# Antibody replacements against a winged helix DNA-binding protein

A lysine stands out from one helix of the target, a winged helix DNA-binding protein from Bacteroidota. It offers both a hydrocarbon stem and a positive tip, and the starting antibody Fv meets it with nonpolar side chains and a salt bridge. All structures and binding effects described here come from computational prediction, and none from a laboratory measurement.

Target sequence: MNDSICLMKDVLKAFNEFEKSLLKVHSLSLNEAMLLCMLGEYGKGKGHLSASEIAEITGFTASHTSKVLRSAESRNWISRSLCDQDRRKMHFELTPAGLNKLKQLKGTPVEVPELLKKLL

Starting design: VH: QVQLVQSGAEVKKPGASVKVSCKASGYTSTDYVMNWMRQAPGQGLEWMGWIITDDGGATYADKFQGRVTFTLDTSISTAYMELSRLRSDDTAVYYCARDESWLIDAAYWGQGTLVTVSS VL: DVVMTQSPLSLPVTLGQPASISCRSSQSLVSAFGVNYLHWYLQKPGQSPQLLIYLASDRFSGVPDRFSGSGSGTDFTLKISRVEAEDVGVYYCMQSLELPETFGQGTKLEIK

Predicted starting complex, target first:
């Protein structure tokens, strides 16, 4: 196994530490937080996205995208609607609760591990 | 029409506290963020922090942490800013300002409240 | 904290002539999703600030179309195509990408 693969250990550990702190302070996963940020900013806050658009922007698989969407919807942070012909696609947008969650995330920052700070 | 009406001017001595009120009306939504700003005479604007009306969670700029408290009385649509241990350099006009959306934090401003701290 | 630097700080203008105000930030104000968190306010004499331009380029409701905003990243500009007497006051840029939210020093626009 080459050095680059073994070096990923510290990077993975840093992400896991950040997500543990995020869960502890805000009760949400990093993927949920990224979803909320993306939906909050899309179209300068005036747009909504389909599941396939979310998967494309995030790089998630379709099944992973579906899991994150179900979790956020069960928490009432997002809602779905039919924006095209109703037999085609569901679109997602933030609820007021989701918008307030974004303000909470911004107002109570979780400490970023040193290794990750260099990327931000 | 969104309107923010603040309490009247105050004169305080060093070491005292002041509590400024900001009554909101004309809203179509009850979930918003209320910011507090101040402006010393002849100076620029300074953000003090905000309070989220949903859960009452407040965020304070580090400069004011420990001296300022934001509170809400949702039954009368009123936000409060209390600043303690006043100093002469706290003399300023204090503003409340609320958001239009997540992306626009300070869209609507109150008329301002002059707080004078005389030595 | 993000430092916001305006120029000029004093701007005498002849009525009917254009005006331009620059705002620079110490770090980029563009988010990962391409949104610039830069806003412009006018504080007329004796009044509270009023929002003119949000998200770098969008005019707020009721703002005349002689006001326009442009720029991205760290460099932003407010333009007034033809200055009117009611435009007198102090113009502030403000960033809301990072907490604490921070303002520029202000640009005082006067009719000469």
């Amino acid at each position: 196994m080459n050095d680059s693969i073994c070096l990923m250990k510290d990077v993975l550990k840093a992400f896991n530490e950040f997500e543990k702190s995020l869960l502890k302070v805000h009760s949400l996963s990093l993927n949920e937080a990224m979803l909320l940020c993306m939906l909050g900013e899309y179209g300068k806050g005036k747009g909504h996205l389909s599941a396939s658009e979310i998967a494309e922007i995030t790089g998630f698989t379709a099944s992973h995208t579906s899991k994150v969407l179900r979790s956020a919807e069960s928490r009432n942070w997002i809602s779905r609607s039919l924006c095209d012909q109703d037999r085609r696609k569901m679109h997602f947008e933030l609820t007021p609760a989701g918008l307030n969650k974004l303000k909470q995330l911004k107002g109570t920052p979780v400490e970023v591990p040193e290794l990750l700070k260099k990327l931000l | 029409q969104v309107q923010l009406v603040q309490s009247g001017a105050e004169v305080k001595k060093p070491g005292a506290s002041v509590k400024v009120s900001c009554k909101a009306s004309g809203y179509t939504s009850t979930d918003y963020v209320m910011n507090w700003m101040r402006q010393a005479p002849g100076q620029g604007l300074e953000w003090m922090g905000w309070i989220i009306t949903d859960d009452g969670g407040a965020t304070y700029a580090d400069k004011f942490q420990g001296r300022v408290t934001f509170t809400l009385d949702t039954s009368i649509s009123t936000a409060y800013m209390e600043l303690s241990r006043l100093r002469s350099d706290d003399t300023a006009v204090y503003y409340c300002a609320r958001d239009e959306s997540w992306l626009i934090d300070a869209a609507y401003w109150g008329q301002g409240t002059l707080v004078t701290v005389s030595s | 904290d993000v430092v916001m630097t305006q120029s000029p700080l004093s701007l005498p203008v002849t009525l009917g002539q254009p005006a331009s105000i620059s705002c620079r930030s110490s770090q980029s104000l563009v988010s990962a999703f391409g949104v610039n968190y830069l806003h412009w306010y006018l504080q007329k004499p004796g009044q509270s600030p009023q929002l003119l331009i949000y998200l770098a380029s969008d005019r707020f409701s009721g703002v005349p179309d002689r006001f326009s905003g442009s720029g991205s990243g760290t460099d932003f500009t407010l333009k007034i195509s033809r200055v009117e007497a009611e435009d007198v006051g102090v113009y502030y840029c403000m960033q809301s990408l990072e907490l604490p939210e921070t303002f520029g020093q202000g640009t005082k626009l006067e009719i000469k």

Binder residues are marked heavy or light and numbered sequentially along each chain. Each design is built on and compared with the working design, the best so far.

## 1. Light Tyr54→Asn

How does the light Tyr54→Asn design bind compared with the starting design?

Prediction: It binds about as well. Neither side chain makes a lasting target contact from this framework position, which probably explains why the ring is dispensable. The start remains the working design.

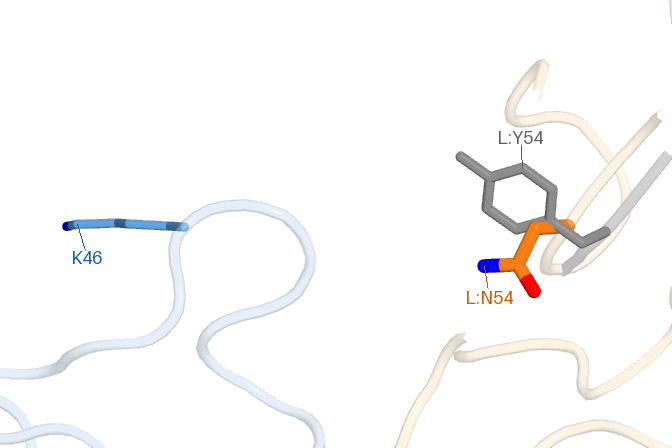
Light Tyr54→Asn is shown with the old side chain in gray, the new one in orange and target Lys46 in blue. These views use one predicted model apiece and draw its polar contacts as dashes; the discussion ignores those that don't recur across predictions.

## 2. Heavy Leu103→Asp

Does heavy Leu103→Asp hurt binding?

Prediction: Yes, it hurts modelled binding badly. The leucine, in CDR-H3, rests against target Lys44, whereas the aspartate design cannot be placed reliably on the target. An acid beside a lysine sounds attractive, but shielding its charge from water may cost more than pairing returns. Leucine stays.

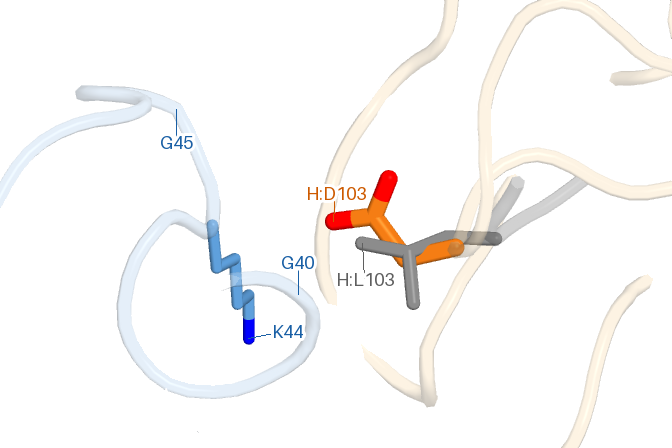
Heavy Leu103→Asp is shown with target Gly40, Lys44 and Gly45.

## 3. Heavy Thr59→Glu

Is the heavy Thr59→Glu design predicted to bind more strongly?

Prediction: No, it appears to bind far more weakly. The CDR-H2 threonine lies against target Gly107 and hydrogen-bonds to its backbone. With glutamate, no trustworthy complex emerges, perhaps because a longer, charged side chain cannot fit so near the target's main chain. Threonine is kept.

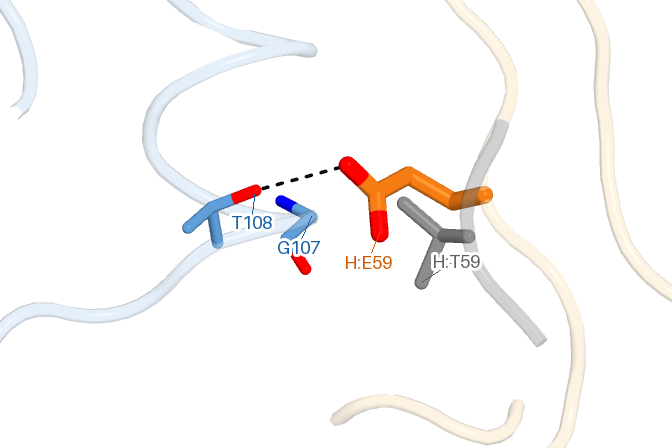
Heavy Thr59→Glu is shown with target Gly107 and Thr108.

## 4. Heavy Gly57→Lys

Should heavy Gly57→Lys be a priority when choosing binders to make?

Prediction: Yes, expected binding rises. Neither residue touches the target steadily from this CDR-H2 position, so the contacts do not explain the gain. Lysine enters the working design.

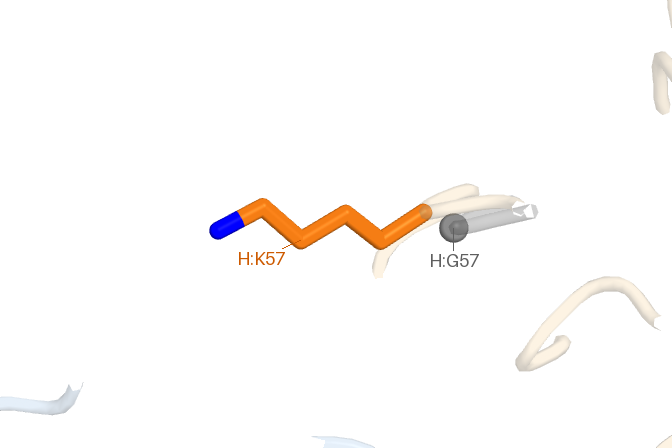
Heavy Gly57→Lys is shown with no target residue near enough to draw.

## 5. Heavy Trp102→Val

Would heavy Trp102→Val make the binder better?

Prediction: Probably not; it looks far worse. The CDR-H3 tryptophan spans target Gly40, Leu102, Lys103 and Lys106, while valine reaches only target Leu99 and Leu102. Light Leu55 gains a backbone hydrogen bond to target Lys44, but light Leu97 loses its own to target Lys106, and heavy Asp31 leaves target Pro96. A small side chain probably cannot bridge the two helices as the broad ring does. Tryptophan stays.

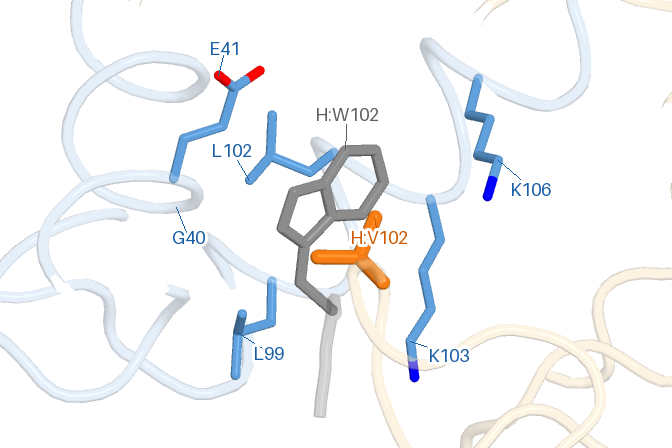
Heavy Trp102→Val is shown with target Gly40, Leu99, Leu102, Lys103 and Lys106.

## 6. Heavy Asp54→Asn

Does heavy Asp54→Asn leave affinity intact?

Prediction: No, computed affinity drops. The CDR-H2 aspartate sits against target Asn100 and hydrogen-bonds to it. Asparagine only grazes target Asn100 and Gln104, although light Leu55 gains a backbone hydrogen bond to target Lys44. The carboxylate is probably the better acceptor for the target's amide, and it is retained.

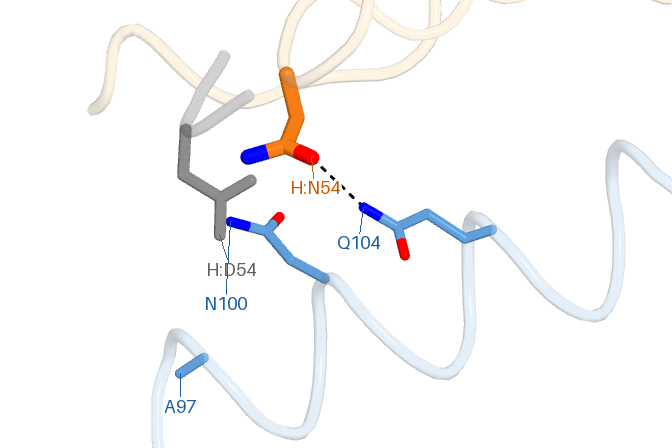
Heavy Asp54→Asn is shown with target Ala97, Asn100 and Gln104.

## 7. Heavy Trp102→Pro

How does the heavy Trp102→Pro design bind compared with the working design?

Prediction: It is expected to bind more weakly. Proline touches target Leu99 and Lys103 but gives up tryptophan's contacts with target Gly40, Leu102 and Lys106. Lost coverage is again the likely cause, and keeping target Lys103 may be why proline suffers less than valine. Tryptophan remains.

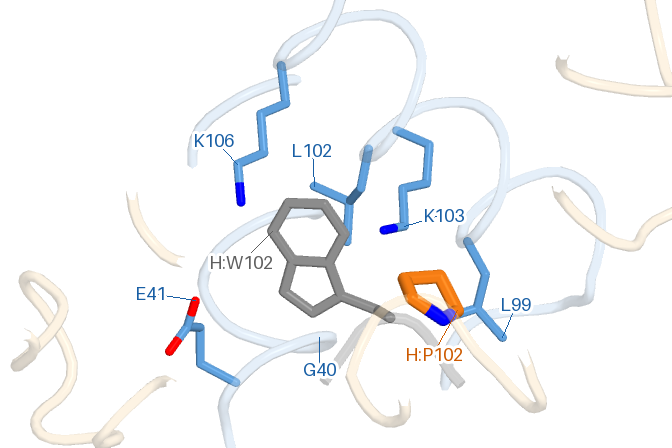
Heavy Trp102→Pro is shown with target Gly40, Leu99, Leu102, Lys103 and Lys106.

## 8. Heavy Leu103→Val

Does heavy Leu103→Val hurt binding?

Prediction: No, modelled binding is essentially unchanged. In the working design the leucine leans on target Glu41 and Lys44, and valine does the same. A shorter uncharged side chain seems sufficient but offers no gain, so leucine stays.

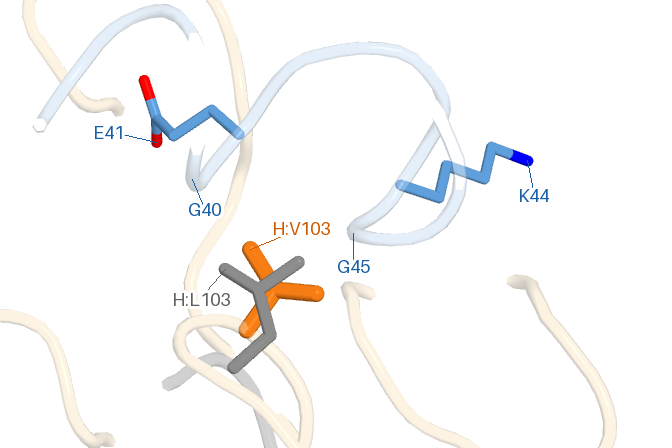
Heavy Leu103→Val is shown with target Gly40, Glu41, Lys44 and Gly45.

## 9. Heavy Asp55→Asn

Is the heavy Asp55→Asn design predicted to bind more strongly?

Prediction: Yes, it appears to bind more strongly. Both residues hydrogen-bond from CDR-H2 to target Gln104, and heavy Lys57 now settles against that glutamine too. An amide can donate as well as accept hydrogen bonds, and removing the charge may free the nearby binder lysine to reach the target. Asparagine is carried forward.

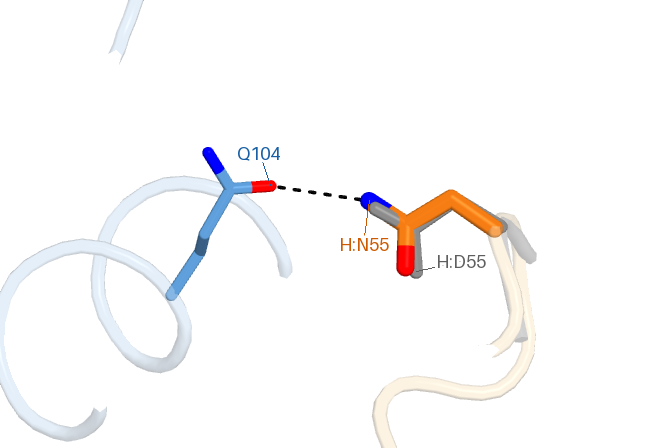
Heavy Asp55→Asn is shown with target Gln104.

## 10. Light Tyr37→Arg

Does light Tyr37→Arg deserve priority among binders to make?

Prediction: Yes, computed binding rises. The CDR-L1 tyrosine touches and hydrogen-bonds to target Glu41, and arginine forms a salt bridge there instead. Heavy Trp102 also gains a hydrogen bond to that glutamate, and light Phe33 gains contact with target Cys37. These benefits apparently outweigh placing a positive charge near target Lys103 and Lys106. Arginine joins the working design.

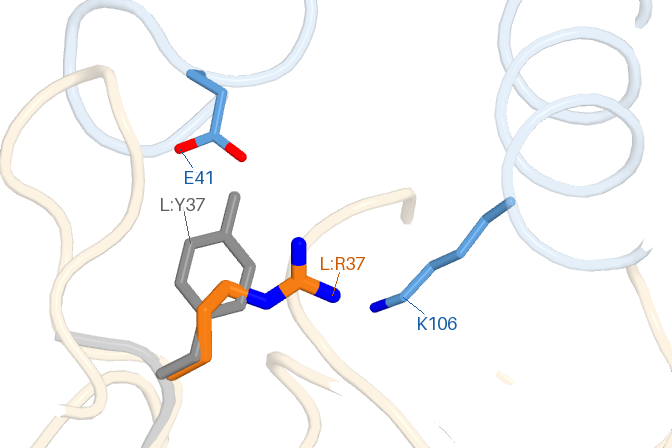
Light Tyr37→Arg is shown with target Glu41 and Lys106.

## 11. Light Glu101→Tyr

Would light Glu101→Tyr make the binder better?

Prediction: Probably not; it looks unchanged. The CDR-L3 glutamate has no persistent target contact, and tyrosine merely brushes target Lys103 and Lys106, presumably too lightly to matter. Glutamate is kept.

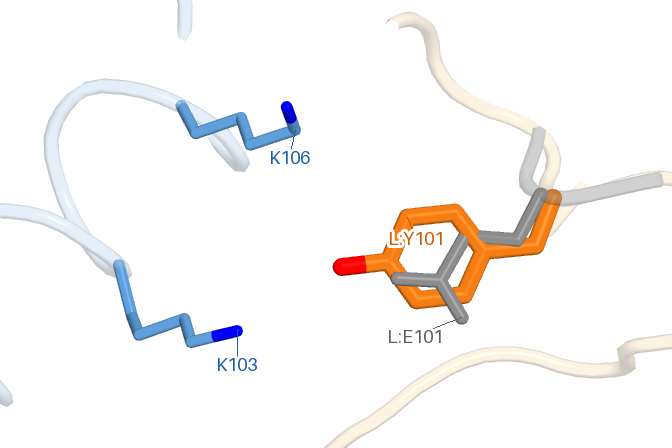
Light Glu101→Tyr is shown with target Lys103 and Lys106.

## 12. Light Leu99→Ala

Does light Leu99→Ala leave affinity intact?

Prediction: No, expected affinity drops. The CDR-L3 leucine lies against target Lys106, which alanine scarcely reaches, and light Leu97 loses its backbone hydrogen bond to that lysine. New contact between heavy Trp50 and target Gly107, and a salt bridge from light Glu101 to target Lys103, do not compensate. Leucine's bulk probably holds target Lys106 in place, and leucine stays.

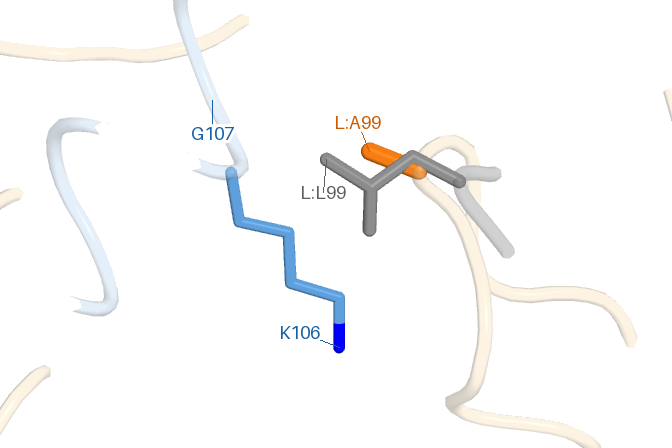
Light Leu99→Ala is shown with target Lys106 and Gly107.

## 13. Light Phe33→Lys

How does the light Phe33→Lys design bind compared with the working design?

Prediction: Its modelled binding is weaker. The CDR-L1 phenylalanine covers target Cys37, Met38 and Glu41, whereas lysine lies against target Glu41 and Tyr42. The nonpolar, sulfur-containing patch it leaves behind likely suits an aromatic ring better than a charged chain. Phenylalanine is retained.

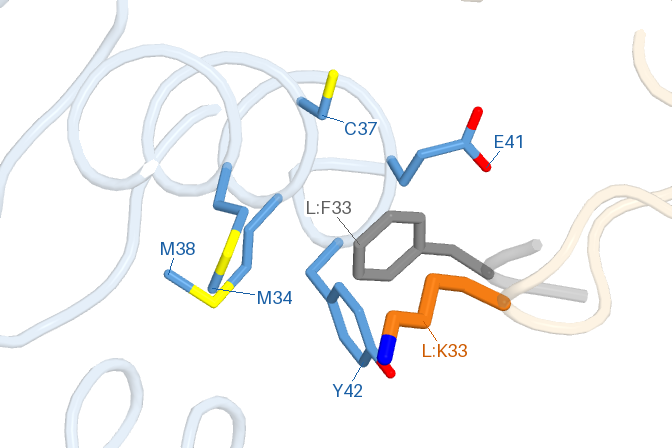
Light Phe33→Lys is shown with target Met34, Cys37, Met38, Glu41 and Tyr42.

## 14. Heavy Leu103→Asn

Does heavy Leu103→Asn hurt binding?

Prediction: No, computed binding is about the same. Asparagine keeps leucine's contact with target Lys44, loses that with target Glu41, and hydrogen-bonds to the target backbone at Gly40 and Lys44. Light Arg37 also no longer sits close to target Lys103. Since asparagine resembles aspartate in shape, the earlier loss at this position probably reflects charge. The working design keeps leucine.

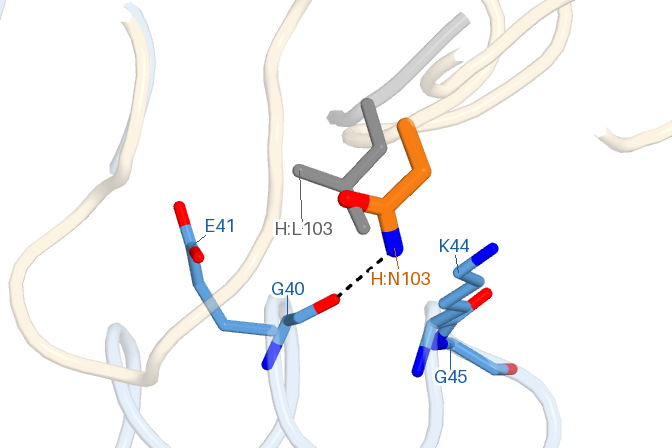
Heavy Leu103→Asn is shown with target Gly40, Glu41, Lys44 and Gly45.

## 15. Heavy Ile52→Tyr

Is the heavy Ile52→Tyr design predicted to bind more strongly?

Prediction: No, it appears to bind more weakly. The CDR-H2 isoleucine nestles among target Asn100, Lys103 and Gln104. Tyrosine keeps the latter two and hydrogen-bonds to the backbone of target Lys103. However, target Asn100 loses its hydrogen bonds to the heavy Thr30 backbone and to heavy Asp54, which switches to target Gln104. Heavy Trp50 also parts from target Lys106. The larger ring seems to displace its neighbours, and isoleucine stays.

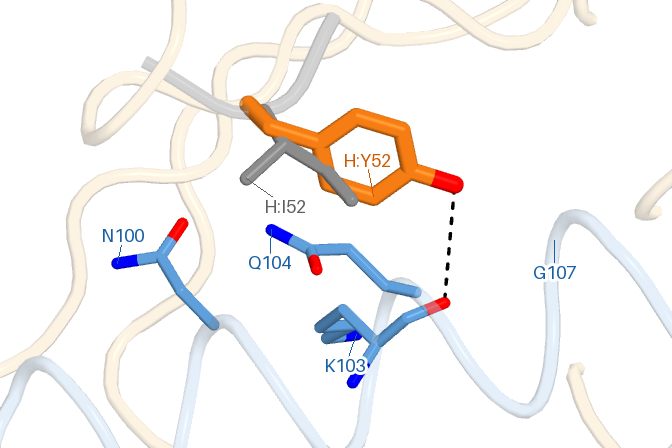
Heavy Ile52→Tyr is shown with target Asn100, Lys103, Gln104 and Gly107.

## 16. Heavy Trp50→Asp

Should heavy Trp50→Asp be a priority when choosing binders to make?

Prediction: No, expected binding falls sharply. The CDR-H2 tryptophan rests against target Lys103 and Lys106, and with aspartate the binder's placement becomes uncertain. Those lysines probably need a broad surface for their stems, which a short acid cannot supply despite its opposite charge. Tryptophan is kept.

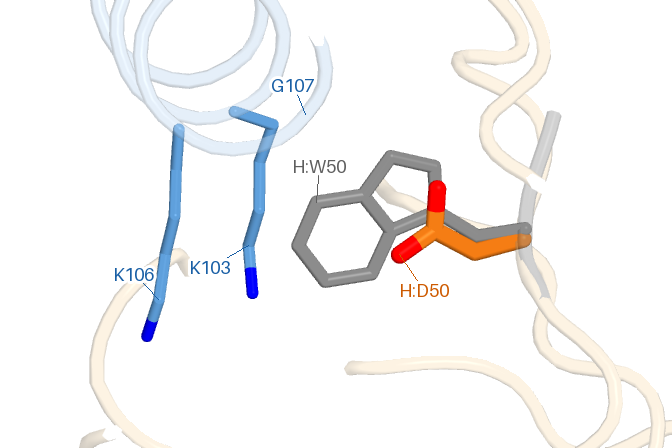
Heavy Trp50→Asp, laid onto the earlier design's pose, is shown with target Lys103, Lys106 and Gly107.

## The final design and what the target wants

The best design carries heavy Asp55→Asn/heavy Gly57→Lys/light Tyr37→Arg. It is predicted to bind far better than the start, and its interface is modelled with confidence.

Final design: VH: QVQLVQSGAEVKKPGASVKVSCKASGYTSTDYVMNWMRQAPGQGLEWMGWIITDNGKATYADKFQGRVTFTLDTSISTAYMELSRLRSDDTAVYYCARDESWLIDAAYWGQGTLVTVSS VL: DVVMTQSPLSLPVTLGQPASISCRSSQSLVSAFGVNRLHWYLQKPGQSPQLLIYLASDRFSGVPDRFSGSGSGTDFTLKISRVEAEDVGVYYCMQSLELPETFGQGTKLEIK

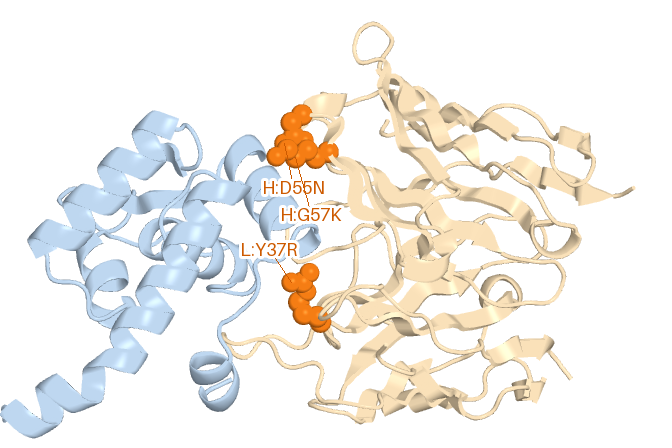
The whole final complex shows the target in pale blue, the binder in pale orange and the side chains that differ from the start as orange spheres.

Around target Lys103 and Lys106, the predictions favor broad nonpolar surfaces: tryptophan at heavy 50 and 102, and leucine at light 99. At target Asn100 they favor isoleucine at heavy 52 and aspartate at heavy 54. Beside target Gln104 they prefer a neutral amide at heavy 55 and lysine at heavy 57, and against target Gly107 the compact threonine at heavy 59.

On the other helix, they favor arginine at light 37 for target Glu41 and phenylalanine at light 33 for target Cys37 and Met38. Heavy 103 accepts uncharged leucine, valine or asparagine, while light 54 and 101 tolerate the replacements tried.

The predictions argue against acids at heavy 50, 59 and 103, smaller side chains at heavy 102 and light 99, a bulky ring at heavy 52, a neutral amide at heavy 54 and lysine at light 33. An opposite charge nearby on the target is not reason enough to give up good packing.